The surface this binder covered ran along a stretch of β-strand, over the loops beside it and onto a short helix. It belonged to a DUF551 domain-containing protein from Faecalibacterium prausnitzii.

The target sequence: MDELRLINATPLEKEMLEYADYIGRETTNECESTAETCADMVSSAPTIDPESLPPHWRKSEETPPKKKDGDVLGSVFAVAYHRNIRNGIWLASNMPWHIVADCPEMYPLWMPLPKLPDLPTPERRCMLGND

The starting minibinder: GYSEEQREMIRDLKRRLKEIKEVMEEVKKGNPQAFKEAFNVQLIVPDDTTKEELREAILEDLKQMFKAYERSLKKALQ

Predicted starting complex, target first:
Amino acid sequence: MDELRLINATPLEKEMLEYADYIGRETTNECESTAETCADMVSSAPTIDPESLPPHWRKSEETPPKKKDGDVLGSVFAVAYHRNIRNGIWLASNMPWHIVADCPEMYPLWMPLPKLPDLPTPERRCMLGND
Amino acid sequence: GYSEEQREMIRDLKRRLKEIKEVMEEVKKGNPQAFKEAFNVQLIVPDDTTKEELREAILEDLKQMFKAYERSLKKALQ
């Protein structure tokens, strides 16, 4: 069973190409060519489909959402933090991406809404029990 | 003037500000269902949270939401 590790391949490839140039100057063209081949292996590797990754909570102040992060209606999942009652009641709701981006201190965490799967959409009742 | 996209955003922000106020009134009347229906929210609360504490938390969230939408409307109008 293979363990999945995710890396940012773009800066890695850049660093490997910079190393290839360095080692070619300090040693031989064969070392440079070998290092370039290693860098090409990174750029040739299959990429992961972004839809196959689980979403994760992002910090709004560090990585605010952008228009592209919203679903077709422009919305993301956002968490509001309320400490005014007991131990900080947490609410997670659909929020327009620009509200979260404009007010990161009010919505400190967000993530993209998951894509709707190709499934029948049953009618649902509210799960909090009020009729 | 404003671009077509900005005009649509401003209309949406104004509509949502009105909706937030309407939902606040329904919650004050004891209809927390209006909050869930309007905003599709999940609440994580301690097991011993009273109905009054829950109502206060919902109203505080709506007040914060109102402020957030006001800030965005002000920014869109500049």
């Amino acid at each position: 069973m293979d363990e999945l590790r995710l890396i940012n391949a773009t800066p890695l490839e850049k660093e490997m190409l910079e190393y290839a140039d360095y080692i070619g100057r300090e040693t031989t063209n064969e070392c440079e060519s070998t290092a370039e081949t290693c860098a090409d292996m990174v750029s040739s590797a299959p990429t992961i489909d972004p839809e196959s990754l689980p979403p994760h909570w992002r910090k709004s102040e560090e990585t605010p959402p952008k228009k592209k992060d919203g679903d077709v209606l422009g919305s993301v999942f956002a968490v509001a933090y309320h400490r005014n009652i007991r131990n900080g009641i947490w609410l997670a709701s659909n929020m327009p991406w620009h509200i979260v981006a404009d007010c990161p201190e009010m919505y400190p965490l967000w993530m993209p809404l998951p894509k709707l799967p190709d499934l029948p959409t049953p009618e649902r009742r509210c799960m909090l029990g009020n009729d | 003037g404003y671009s077509e996209e900005q005009r649509e955003m401003i209309r949406d922000l104004k509509r949502r500000l009105k909706e937030i106020k309407e939902v606040m009134e329904e919650v004050k009347k004891g209809n927390p269902q209006a909050f869930k229906e309007a905003f599709n929210v999940q609440l994580i609360v301690p097991d011993d949270t009273t109905k009054e504490e829950l109502r206060e938390a919902i109203l505080e969230d709506l007040k914060q939401m109102f402020k957030a939408y006001e800030r965005s409307l002000k920014k869109a109008l500049q």

Every structure and outcome here was computed, reflecting how a prediction model saw the interface rather than any laboratory measurement.

The binder had three helices and a short strand, which paired with the target's backbone at Trp90 and Ala92. Its first helix rested against target His98, and its third ran from target Arg86 to Asp102. Each mutant was built on and compared with the best design so far, the template. The binder had only 78 residues, so higher numbers always belong to the target, whose lower-numbered residues I will point out.

Lys21Pro/Gln64Pro/Tyr69His was expected to be a much weaker binder than the start. No reliable pose emerged. Gln64 had hydrogen-bonded to the target's Met106 backbone, and Tyr69 had lain against Pro96 and Ile99. Both new prolines fell within helices, which they probably disrupted.

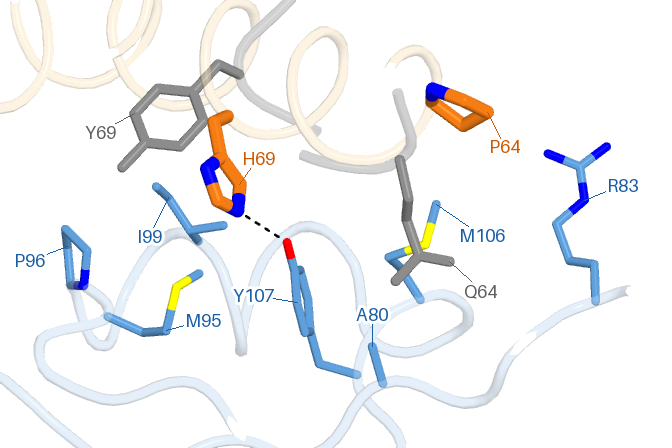
Tyr69His and Gln64Pro near target Pro96, Ile99 and Met106, with old side chains gray, new ones orange and target residues blue. The close-ups each come from a single predicted structure, whose polar contacts are dashed; the text follows the consensus of the predictions, so the two can differ.

Gln42Leu/Glu53Tyr/Ala57Val also gave a far weaker expected binder. The model could not place it with confidence. Tyrosine could not supply Glu53's salt bridge to target Arg86, and branched valine may have fitted poorly where Ala57 met Ile89.

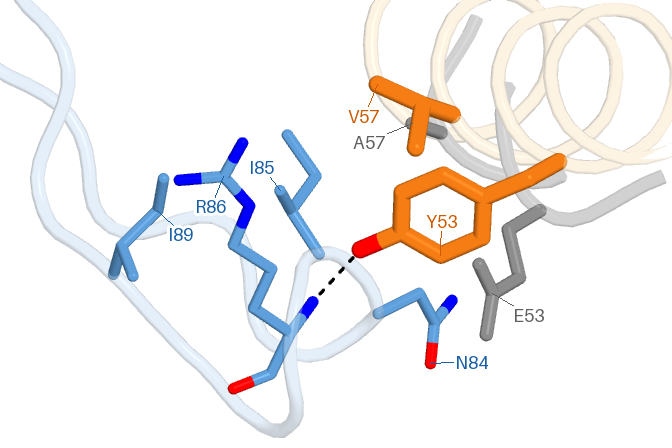
Glu53Tyr and Ala57Val beside target Arg86 and Ile89.

With Met9Phe/Asp48Glu/Ala57Arg, the prediction was for much weaker binding. Phe9 and Arg57 still reached target His98 and Ile89, but lengthening the loop's Asp48 cost its salt bridge to Arg86. Arg57 also brought positive charge into that arginine's neighbourhood, possibly adding repulsion.

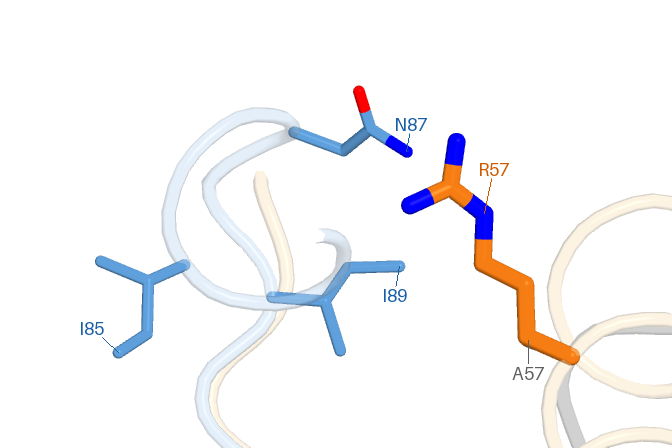
Ala57Arg with target Ile85, Asn87 and Ile89.

Ile44Val/Gln64Asn/Arg71Lys was expected to bind more weakly. Val44 preserved the strand pairing, but the shorter Asn64 lost the hydrogen bond to target Met106. Lys71 held the Asp102 backbone while giving up arginine's contact with Cys103 and salt bridge to Glu105, suggesting that charge alone was insufficient there.

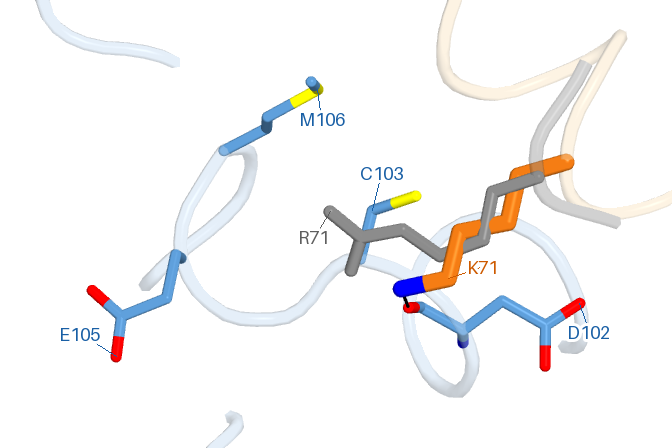
Arg71Lys with target Asp102, Cys103 and Glu105.

A much weaker binder was expected from Gln42Ile/Glu53Lys/Glu60Ser. It had no dependable pose. Gln42 had bonded to target Ala92 through its backbone, and Glu60 had only grazed the surface, so the likeliest cause was the charge reversal at 53, facing Arg86.

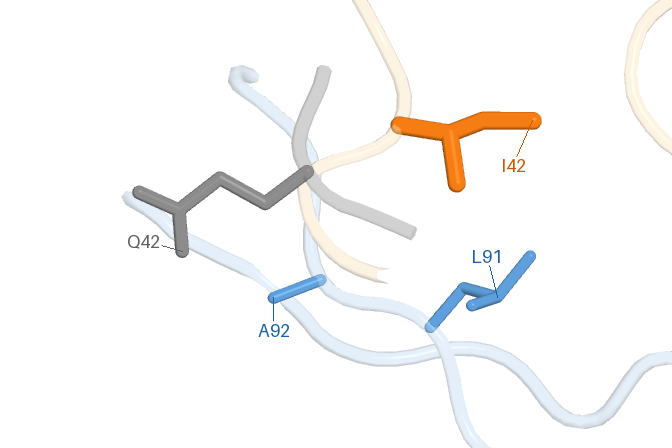
Gln42Ile beside target Leu91 and Ala92.

Leu43Gln/Glu56Gln/Glu60Asp was expected to be a stronger binder, and it became the template. In helix three, the shorter Asp60 hydrogen-bonded to target Asn84, while binder Phe39 gained a backbone bond to Asn94. These gains may have outweighed Gln43's looser contact with Leu91 and the loss of Asp61's bond to His82. Gln56 stayed peripheral.

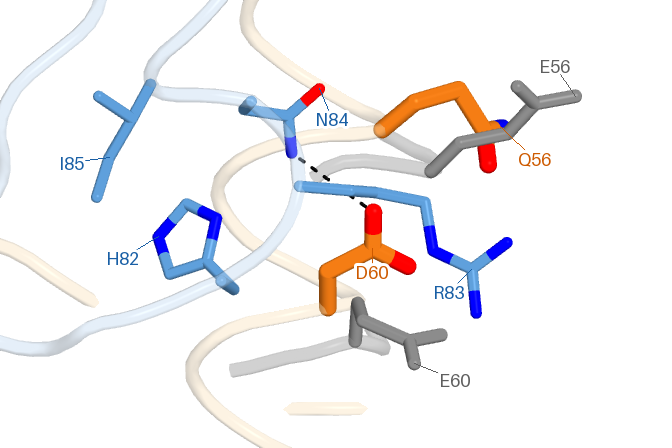
Glu60Asp and Glu56Gln near target His82, Asn84 and Ile85.

On that template, Leu13Gln/Gln56Asn/Arg71Asn was expected to bind far more weakly. Gln13 still met target His98, but Asn56 lost its faint contact and Asn71 let go of Asp102, Cys103 and Glu105. Asparagine presumably lacked both the reach and the charge for that acidic patch.

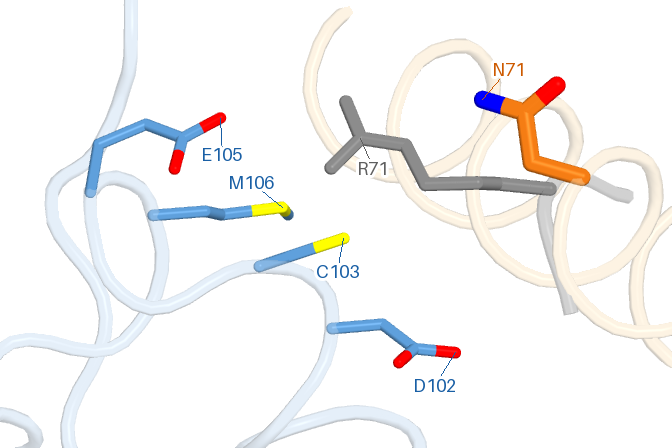
Arg71Asn with target Asp102, Cys103 and Glu105.

For Glu5Lys/Glu37Pro/Asp61Gln, the expectation was a much weaker binder. No trustworthy pose was found. The mutant set a lysine near the target's Lys67, put proline into helix two and changed the aspartate lying against Leu91, any of which could have contributed.

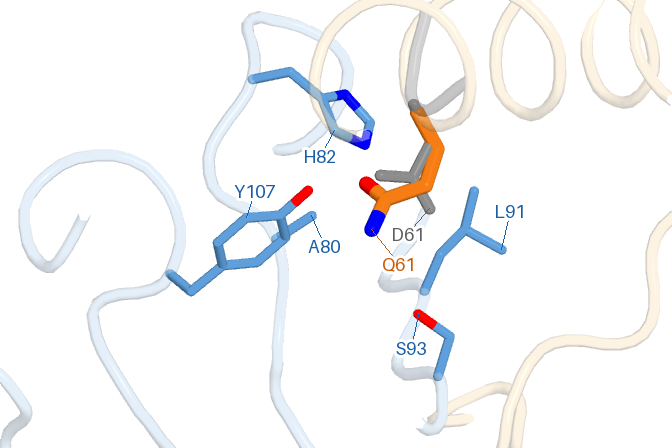
Asp61Gln, laid onto the template's pose, near target His82 and Leu91.

Glu8Ile/Thr49Ile/Gln64Met gave a stronger expected binder and took over as the template. Glu8 had made no lasting contact, whereas Ile8 nestled against the target's Val72 and Leu73, a patch that binder Glu5, Met9 and Asp12 now also touched. Ile49 kept the contact with Ile89, and Met64 traded hydrogen bonds to the target backbone for packing against Ala80 and Met106. Burying more nonpolar surface plausibly helped, though no single substitution could claim the credit.

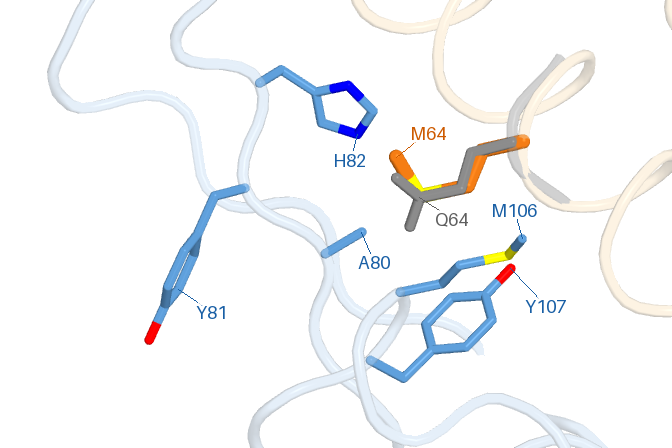
Gln64Met among target Ala80, Tyr81 and Met106.

Against this template, Ile8Glu/Val45Leu/Asp61Arg was expected to be far weaker. Glu8 lost the target's Val72, and Leu45 made no stable contact. Asp61, which in this template again hydrogen-bonded to His82 and leaned on Leu91, gave way to an arginine that reached Tyr81 and Trp90 instead. Its bulk may explain why helix two lost its contacts with Leu91 and Asn94.

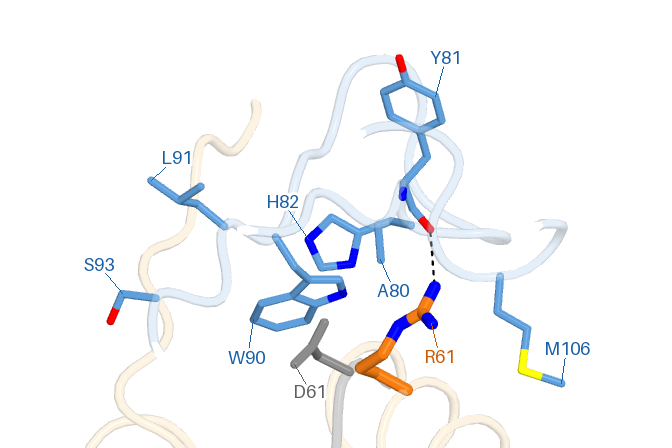
Asp61Arg near target Tyr81, His82, Trp90 and Leu91.

Much weaker binding was predicted for Glu5Asn/Phe39Trp/Pro46Arg. Asn5 could not keep the salt bridge to the target's Lys67, and Trp39 lost the backbone bond to Asn94. Where the loop's Pro46 had rested on Arg86 and Gly88, two positive charges now met. The strand's bonds to Trp90 and Ala92 disappeared too.

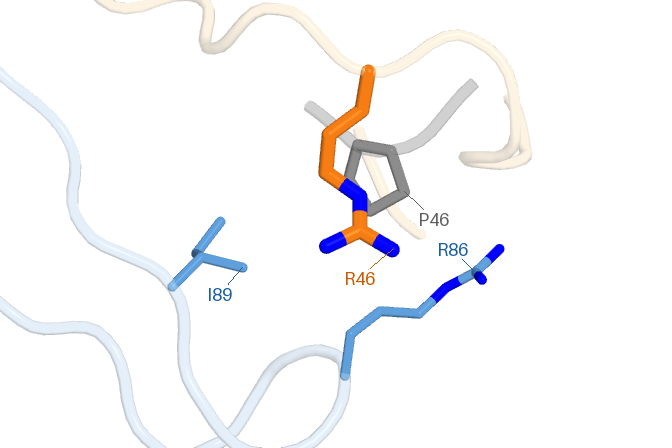
Pro46Arg near target Arg86 and Ile89, with the old binder laid onto the new pose.

Ile44Glu/Asp61Glu/Ala68Gly came out as a much weaker expected binder. Both glutamates kept their predecessors' contacts, so the interface explained this only partly. Gly68 loosened the contact with target Cys103 and may have destabilized helix three, while hydrogen bonds to Asn84 and Asn94 vanished elsewhere.

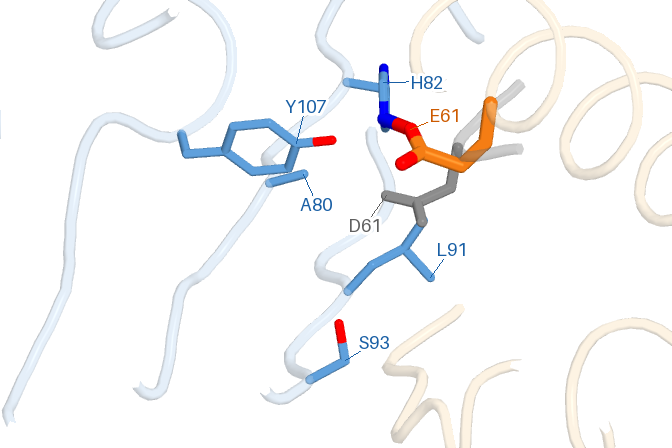
Asp61Glu with target His82, Leu91 and Ser93.

Ile8Tyr/Pro46Asn/Asp60Gln was expected to bind much more weakly. Tyr8 and its helix-one neighbours left the target's Val72 and Leu73, and Asn46 came away from Arg86 and Gly88. Asp60 had bonded to both His82 and Asn84 in this template, but the longer, neutral Gln60 only rested on Ile85.

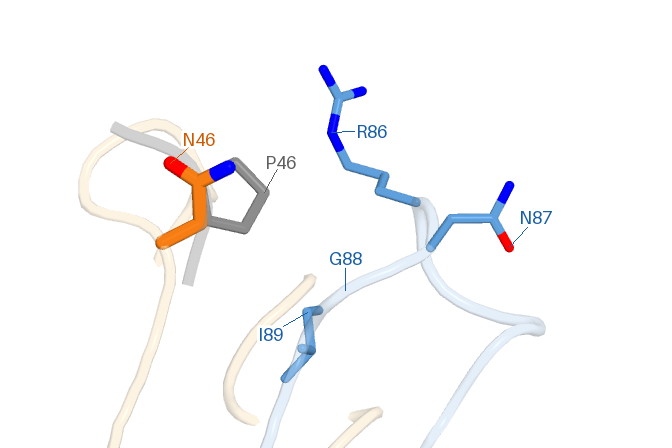
Pro46Asn beside target Arg86 and Gly88.

The model expected a far weaker binder from Ile58Pro/Asp61Leu/Ala68Gly. Leu61 touched target His82 but could not hydrogen-bond to it, and backbone bonds to Ala92 and Asn94 were lost. Proline and glycine together probably undermined helix three.

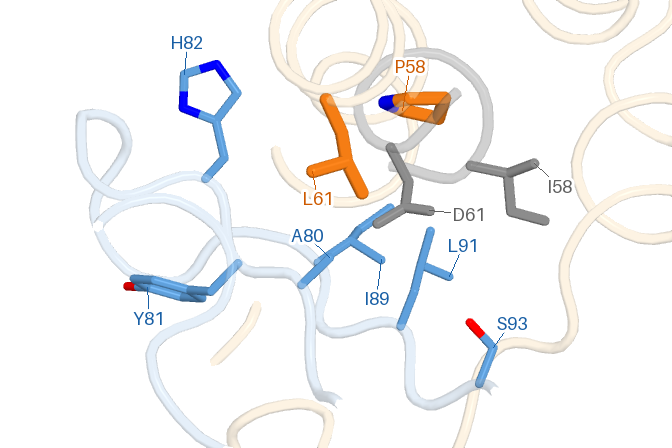
Asp61Leu and Ile58Pro near target His82, Ile89 and Leu91.

Val41Tyr/Pro46Gln/Asp61Gln was expected to be a much weaker binder. Gln61 bonded to target His82 and Ser93 but left Leu91, Gln46 moved to Ile89, and Tyr41 found no steady partner. The backbone bonds to Ala92 and Asn94 went as well, so an extra side-chain bond apparently could not make up for poorer strand pairing.

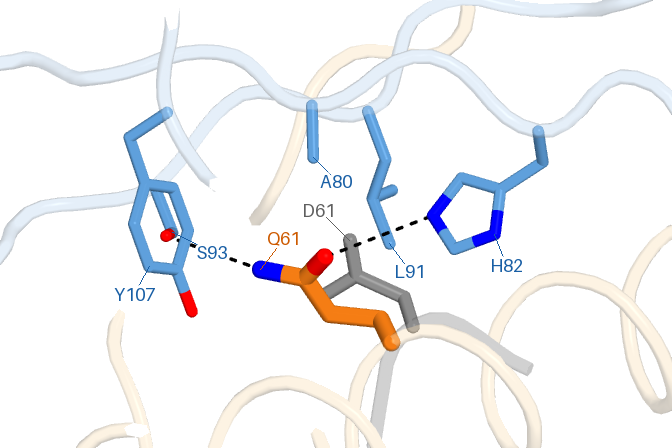
Asp61Gln with target His82, Leu91 and Ser93.

Met9Leu/Asn40Val/Val41Tyr yielded a weaker expected binder. Val40 remained marginal, and this time Tyr41 reached the target's Phe77 and bonded to the Ala92 backbone. However, Leu9 lost the target's Val72, while binder Phe35 and Pro46 lost their packing, perhaps cancelling those gains.

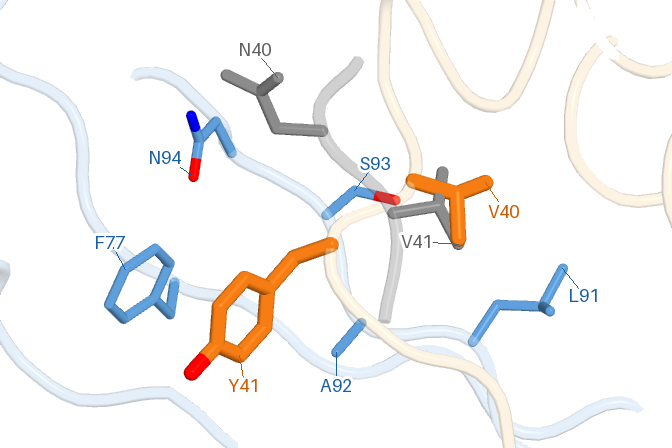
Val41Tyr and Asn40Val near target Phe77, Ala92 and Ser93.

Weaker binding was also expected of Asn40Gln/Ile44Val/Asp48Glu. Gln40 stayed at the margin and Val44 retained target Trp90. Glu48 once more failed to hold Arg86, which also lost binder Pro46 and Glu53. A new salt bridge from Asp60 to Arg83 seemingly did not compensate.

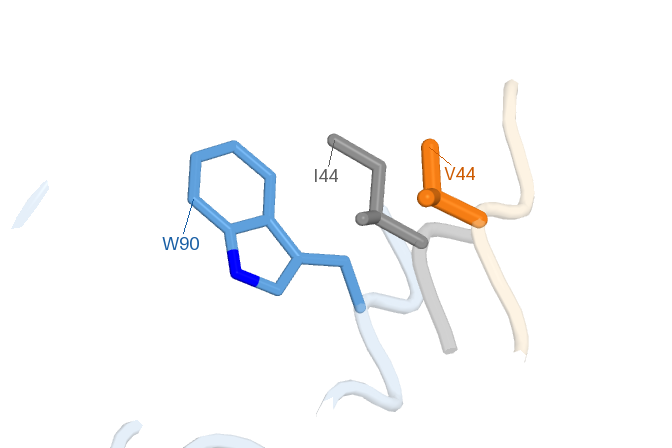
Ile44Val against target Trp90.

Asp12Arg/Phe35Arg/Met65Trp was expected to be a weaker binder. The arginines gave up contacts with the target's Leu73 and Leu91, and Trp65, for all its size, only brushed the surface. The whole pose shifted, with the binder's strand now pairing further along, at Ala92 and Asn94.

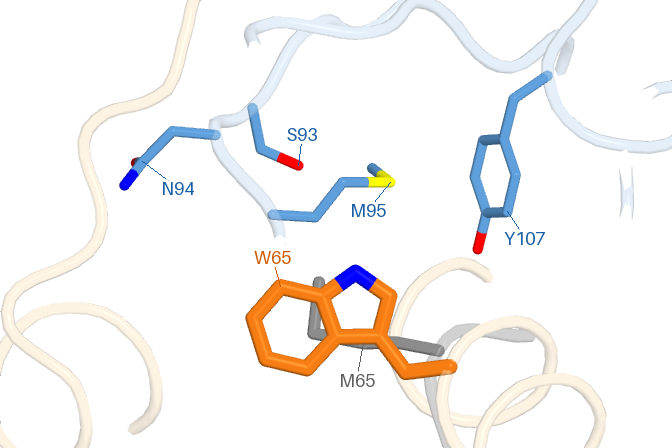
Met65Trp near target Ser93, Met95 and Tyr107.

Ile8Leu/Ile49Thr/Asp60Glu gave a weaker expected binder. Leu8 merely skimmed the target's Leu73, Thr49 scarcely reached Ile89, and Glu60 lost His82, Asn84 and Ile85. Even these conservative substitutions loosened contacts, suggesting that shape and length mattered alongside chemistry.

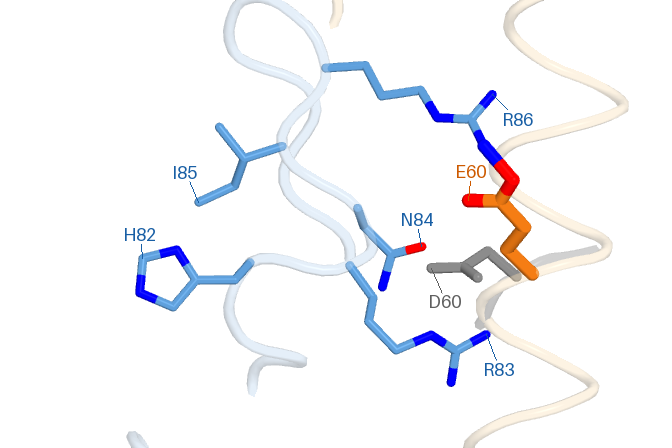
Asp60Glu near target His82, Asn84 and Ile85.

The best design overall therefore carried Glu8Ile/Leu43Gln/Thr49Ile/Glu56Gln/Glu60Asp/Gln64Met. It was expected to be a much stronger binder than the start, and its interface was predicted with confidence.

Its sequence: GYSEEQRIMIRDLKRRLKEIKEVMEEVKKGNPQAFKEAFNVQQIVPDDITKEELRQAILDDLKMMFKAYERSLKKALQ

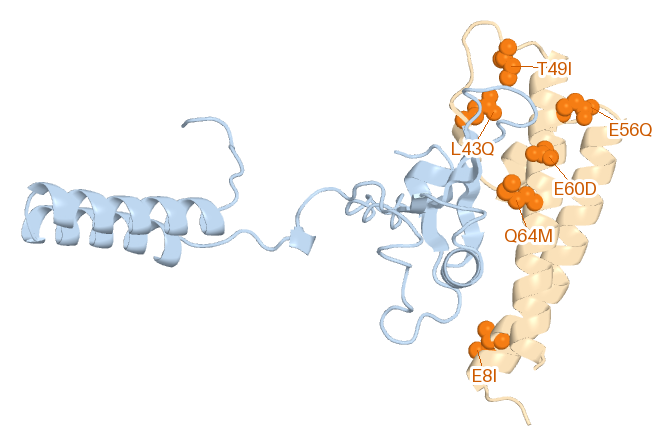
The final complex, with the target pale blue, the binder pale orange and side chains that differ from the start as orange spheres.

So what did this target want? Because substitutions always came in groups, each preference remained an inference. The predictions favored backbone pairing from binder positions 39, 42 and 44 to target Asn94, Ala92 and Trp90. Around that pairing, they favored nonpolar side chains: Ile8 on the target's Val72 and Leu73, Met9 and Leu13 on His98, Phe35 on Leu91, Ile49 on Ile89, Met64 on Ala80 and Met106, and Tyr69 on Pro96 and Ile99.

Polar positions seemed to need the right length as well as the right charge. The predictions favored short aspartates at 60 and 61 for target His82 and Asn84, Asp48 and Glu53 flanking Arg86 with Pro46 against it, and Arg71 spanning Asp102 to Glu105, with Ser72 and Lys75 also holding Asp102. They argued against proline or glycine within the helices, positive charge near the target's Arg86 or Lys67, larger residues at 57, and longer replacements for the aspartates at 48, 60 and 61.